Scientist: The target is a PIN domain protein: MKRIKVYLDTSVIGGCFDKEFEIYSNKLFDSIRNKYLQAVISDITISELERAPDYISEVLLSLSPDSVEIVNTDSEIIELAEKYLREGIVSENYKSDALHIAIATVYRIDVLVSWNFRHIVNLQKIKLFNSVNLKEGYQVLDIRTPLEVIENGK

The starting minibinder is: MSFTEEEKKEIEERFEELYKKFMKLRKKNPKPKKMSLKEDYTLNGKDYIVSVLLLQSDKGKLTFFWLFPPGEELLVDYSRKKYEPIEQ

Colleague: Every structure and every effect on binding described here comes from computation, not from experiment.

Scientist: What does K81S do, in the binder's fourth strand?

Colleague: Lys81 has no consistent contact with the target, yet the change reduces predicted binding. The variant cannot be placed reliably on the target, and the contacts offer no explanation.

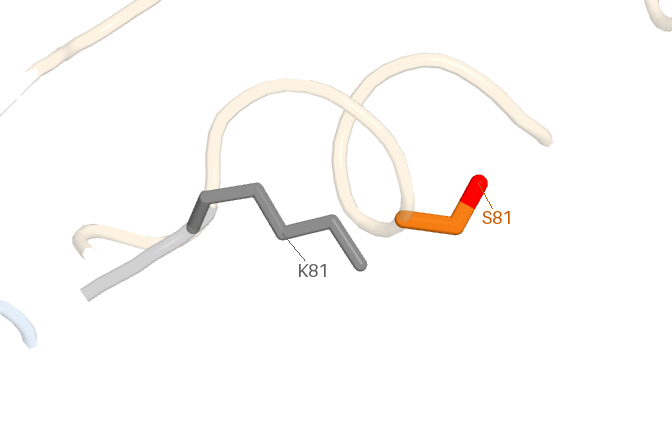
K81S overlaid on the incumbent's pose, with the old side chain gray and the new one orange; target residues, blue in close-ups, are too distant to appear here. Here and below, any dashes link polar atoms that lie close in one sampled model; only those that persist from model to model count as bonds in the text.

Scientist: What about K34W, in the first strand?

Colleague: Lys34 hydrogen-bonds to the backbone of target Leu49, Glu50 and Ala52, and forms a salt bridge with Asp54. Tryptophan comes out behind in the prediction, with no dependable binding arrangement. Its bulky, neutral ring probably cannot replace an amino group that serves both backbone carbonyls and an acid.

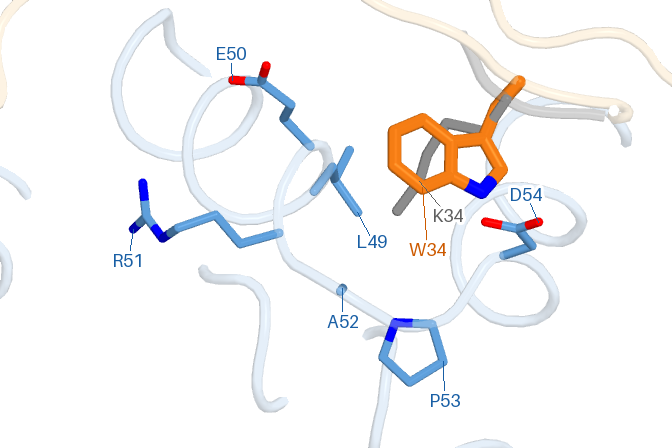
K34W overlaid on the incumbent's pose, beside target residues Leu49 through Asp54.

Scientist: And G71Y, in a binder loop?

Colleague: Gly71 has no lasting partner on the target. With tyrosine, predicted binding is reduced and the binder's placement is uncertain. The ring may be too large, or the loop may need glycine's flexibility.

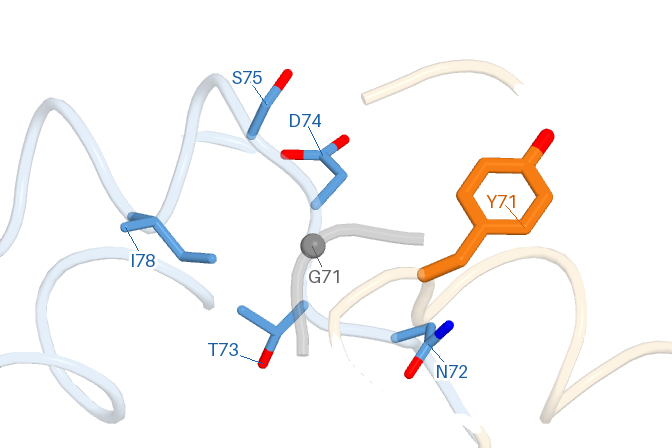
G71Y superimposed on the incumbent, near target Asn72, Thr73, Asp74, Ser75 and Ile78.

Scientist: How does S36T fare?

Colleague: Ser36, in the binder's first strand, lies against target Glu50 and hydrogen-bonds to it. The variant falls behind in the prediction, and no clear docking emerges. Threonine keeps the hydroxyl, so its extra methyl group may crowd the site or turn that hydroxyl away.

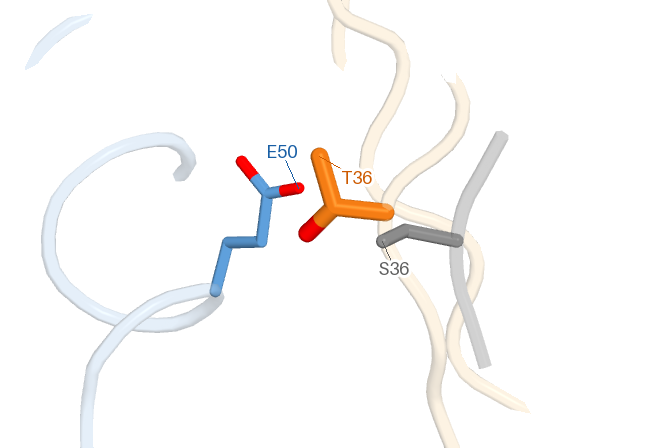
S36T overlaid on the incumbent's pose, with target Glu50.

Scientist: What happens with the same substitution in a loop, S57T?

Colleague: Binder Ser57 only grazes target Leu61. Predicted binding is reduced, and the modelled complex is unreliable. So faint a contact does little to explain the loss.

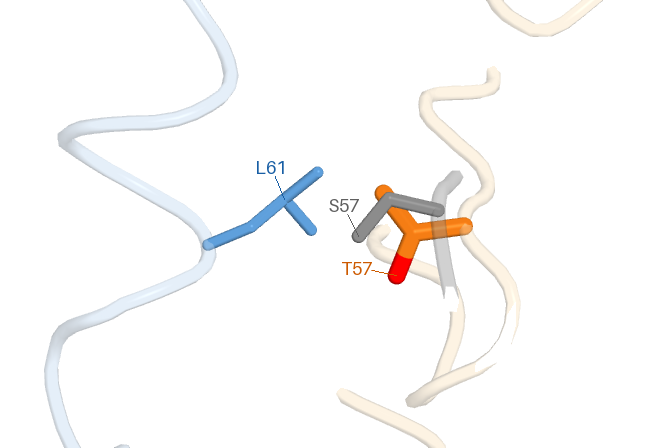
S57T superimposed on the incumbent, with target Leu61.

Scientist: Back at binder position 71, what does G71A give?

Colleague: It replaces the same loop glycine, which lacks a regular target contact. Alanine also comes out behind in the prediction, with no settled placement. Since both small and large side chains lose, the loop plausibly needs a backbone shape that glycine adopts most easily. The starting design remains the incumbent.

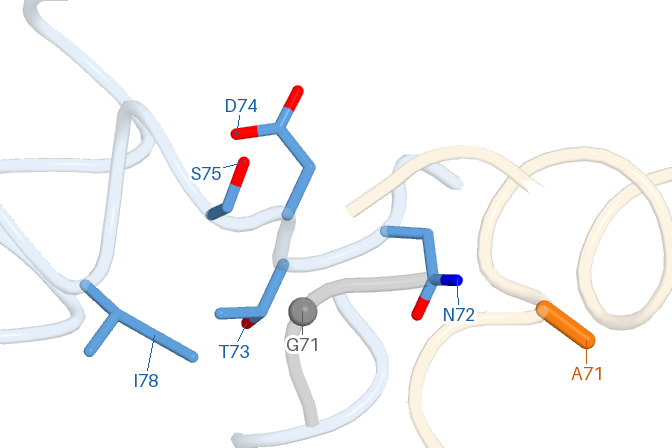
G71A overlaid on the incumbent's pose, near target Asn72 through Ser75 and Ile78.

Scientist: What about G60N, in the third strand?

Colleague: Gly60 just brushes target Leu61. Predicted binding is greatly improved, and this variant becomes the incumbent. Asn60 hydrogen-bonds to the backbone of target Leu61 and Leu63 and rests against Pro65. Its amide probably anchors the binder where a target helix ends and leaves backbone groups available.

Elsewhere, binder Ser57 gains a hydrogen bond to the target's Leu61 backbone, binder Leu62 shifts from target Leu60 and Leu61 to Ile46, and binder Ser36 loses its bond to target Glu50.

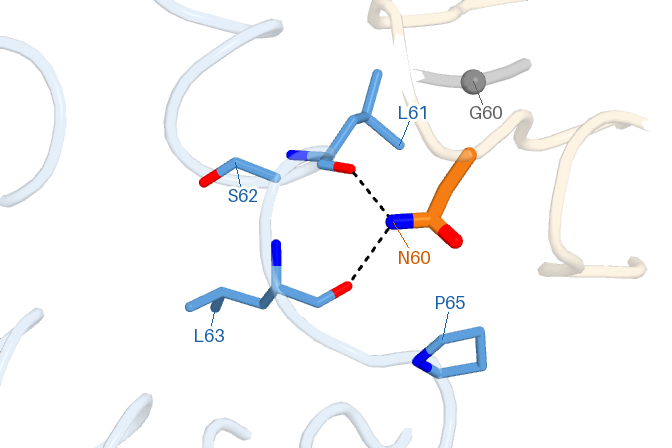
G60N with target Leu61, Ser62, Leu63 and Pro65.

Scientist: How does K81S behave on this background?

Colleague: Here Lys81 lies against target Ile70 and hydrogen-bonds to Asn72. The variant comes out ahead in the prediction, so the incumbent now carries G60N and K81S.

Ser81 keeps only the Ile70 contact. Binder Leu74 and Val76 gain contacts with target Glu48 and Ile44, respectively, and Ser36 regains its bond, although Ser57 loses its own and binder Leu75 leaves target Ile78. A shorter side chain may let the nearby loop settle, but perhaps only once Asn60 holds the binder in place. The same change lost on the starting design, so context matters.

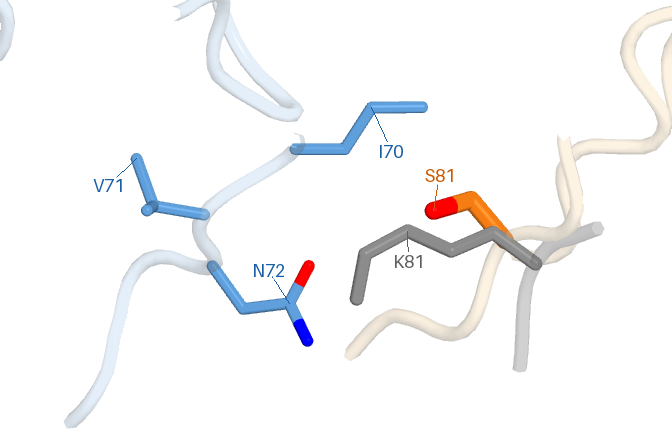
K81S with target Ile70, Val71 and Asn72.

Scientist: And Y83F, further along that strand?

Colleague: Tyr83 hydrogen-bonds to the backbone of target Leu60, Leu61 and Leu63, while its ring nestles against Leu61, Pro65 and Val68. Predicted binding is sharply reduced, leaving no trustworthy arrangement of the complex. Phenylalanine lacks only the hydroxyl, which suggests that this group's bonds to the target backbone are central to the interface.

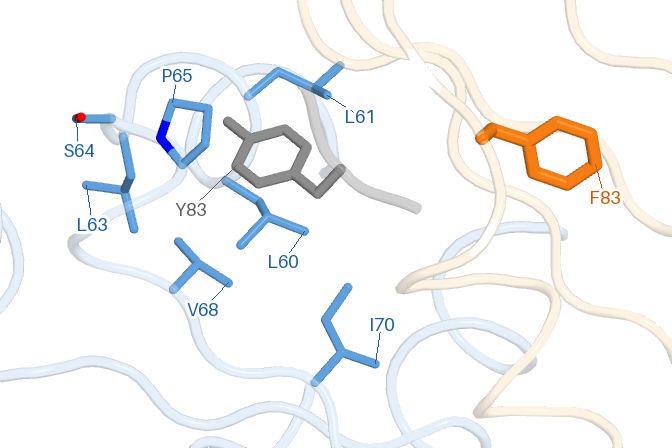
Y83F superimposed on the incumbent, with target residues including Leu60, Leu61, Leu63, Pro65 and Val68.

Scientist: What does W66K do?

Colleague: Trp66, in the binder's third strand, leans on target Glu50. Lysine improves predicted binding and joins the incumbent. Lys66 hydrogen-bonds to target Ser47, while binder Lys34 loses its bond to the target's Leu49 backbone and binder Ser36 its bond to Glu50. A flexible, positive side chain probably suits this polar, acidic helix face better than a large ring, though Lys66 makes no modelled salt bridge.

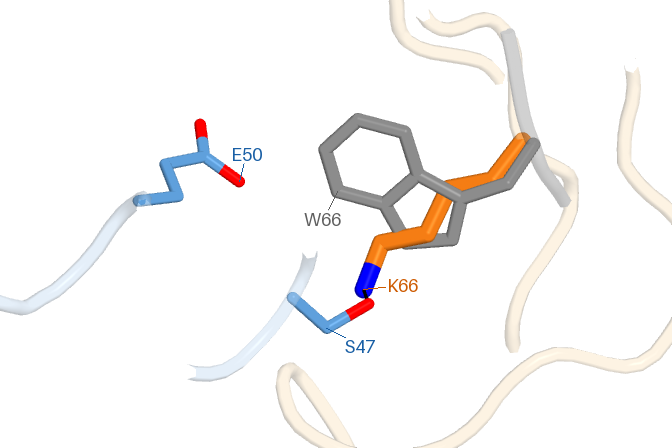
W66K with target Ser47 and Glu50.

Scientist: How about K34H?

Colleague: Binder Lys34 now bonds to the backbone of target Glu50 and Ala52 and pairs with Asp54. Predicted binding is essentially unchanged, so the incumbent keeps lysine. His34 sits against Glu50 and Asp54 and hydrogen-bonds to the latter, while binder Lys33 loses its salt bridge. A compact polar ring seems able to compensate here in a way that tryptophan, on the starting design, does not.

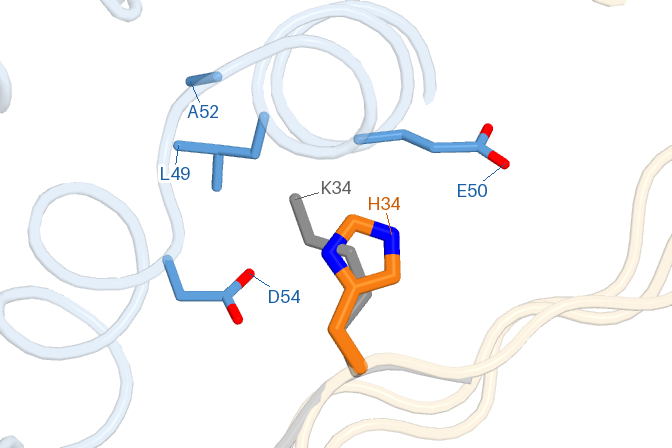
K34H with target Leu49, Glu50, Ala52 and Asp54.

Scientist: And next door, K33N?

Colleague: Lys33 reaches from a binder loop to form a salt bridge with target Glu58. The variant comes out about level in the prediction and is not kept. Asn33 has no persistent target contact, so the bridge appears to contribute little, as is common for charge pairs exposed to water.

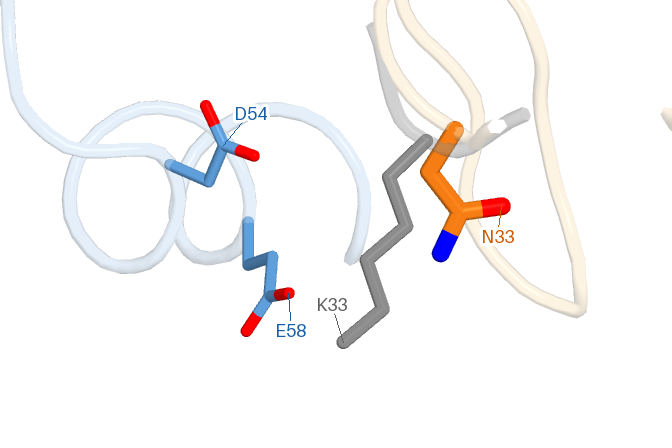
K33N with target Asp54 and Glu58.

Scientist: What of M1L, at the binder's amino terminus?

Colleague: Met1 makes only glancing contact with target Ser75. Predicted binding stays about the same, and the incumbent stands. Leucine's contact is just as faint, so this position probably lies too far out to matter much.

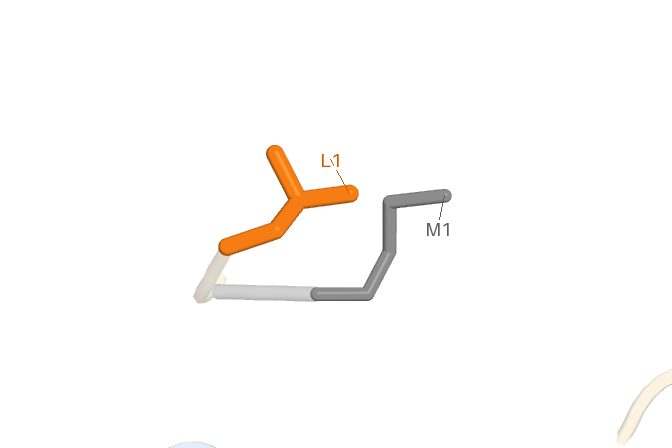
M1L, with no target residue near enough to be shown.

Scientist: What does K38R give, in the first strand?

Colleague: Lys38 forms a salt bridge with target Glu50. The prediction is roughly a tie, and lysine stays. Arginine makes the same bridge, suggesting that either positive side chain can serve.

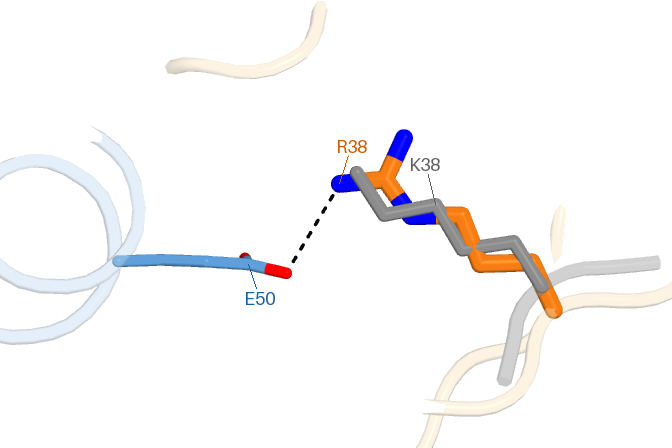
K38R with target Glu50.

Scientist: How does L74I compare?

Colleague: Leu74, in a binder loop, lies along target Ser47, Glu48 and Arg51. There is no appreciable change in predicted binding, so leucine remains. Ile74 still meets Glu48 and Arg51, and its backbone hydrogen-bonds to Ser47, while binder Ser79 fits less closely against target Asp43. Small gains and losses may cancel.

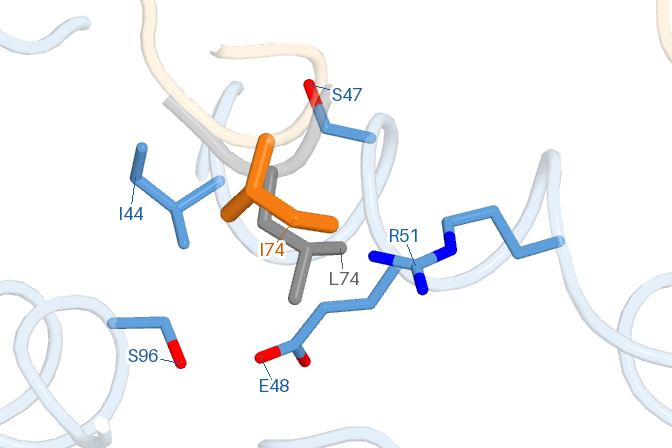
L74I with target Ile44, Ser47, Glu48, Arg51 and Ser96.

Scientist: And V76K, in the same loop?

Colleague: Val76 fits against target Asp43 and Ile44. Lysine comes out far behind in the prediction. It forms a salt bridge with Asp43 and hydrogen-bonds to target Thr73, but gives up Ile44. Binder Lys38 also loses its bridge to target Glu50, binder Glu73 comes close to that like-charged residue, and binder Leu74 leaves target Glu48. The new polar bonds probably cannot repay the lost nonpolar fit and these wider shifts.

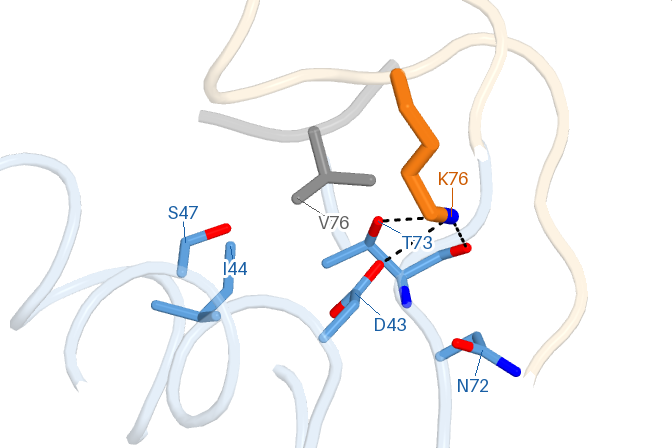
V76K with target Asp43, Ile44, Ser47, Asn72 and Thr73.

Scientist: What about V76H?

Colleague: The incumbent still has valine against target Asp43 and Ile44, and histidine greatly reduces predicted binding. His76 touches and hydrogen-bonds to Asp43, but Ile44 is again left behind. The same Lys38 and Leu74 contacts disappear, as does the bond from binder Ser79 to Asp43. Both variants suggest that a small nonpolar side chain seats this loop best.

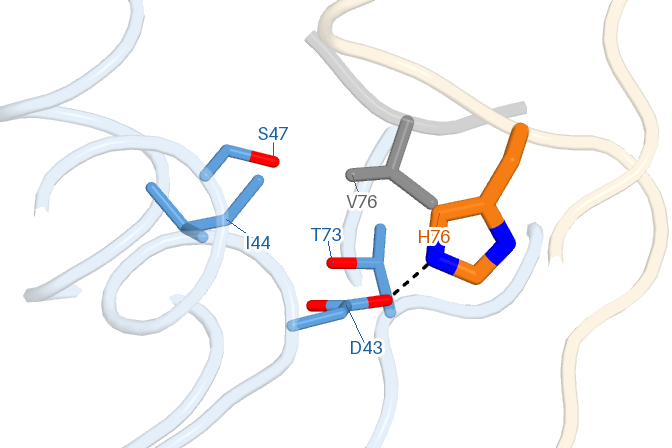
V76H with target Asp43, Ile44, Ser47 and Thr73.

Scientist: Which design ranks best overall?

Colleague: The one carrying G60N, K81S and W66K, which has a confidently modelled interface and comes out far ahead of the start in the prediction: MSFTEEEKKEIEERFEELYKKFMKLRKKNPKPKKMSLKEDYTLNGKDYIVSVLLLQSDKNKLTFFKLFPPGEELLVDYSRSKYEPIEQ

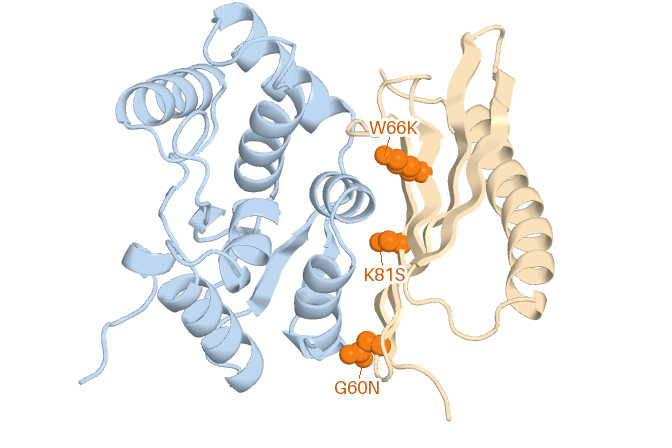
The final complex, with the target pale blue, the binder pale orange and the side chains that differ from the start as orange spheres.

Scientist: So what does this target want from a binder?

Colleague: The predictions favor hydrogen bonds to the target backbone from Leu60 to Leu63, supplied by the binder's Asn60 amide and Tyr83 hydroxyl, with both residues against target Pro65. They also favor a compact nonpolar residue, valine, at binder position 76 against target Ile44. Binder Leu55, Leu62 and Phe64 cover target Leu61 and Ile46, although no variant tests them.

Along the target's acidic stretch, the predictions favor polar or positive binder side chains: lysine at 66, lysine or histidine at 34, and lysine or arginine at 38. Serine is preferred at 81 once Asn60 is present, while positions 1, 33 and 74 tolerate the changes tried.

On the starting background, the predictions disfavor tryptophan at 34, threonine at 36 or 57, and alanine or tyrosine in place of Gly71. The largest predicted losses come from removing the Tyr83 hydroxyl or replacing Val76 with a larger polar residue, even one that makes new bonds to the target.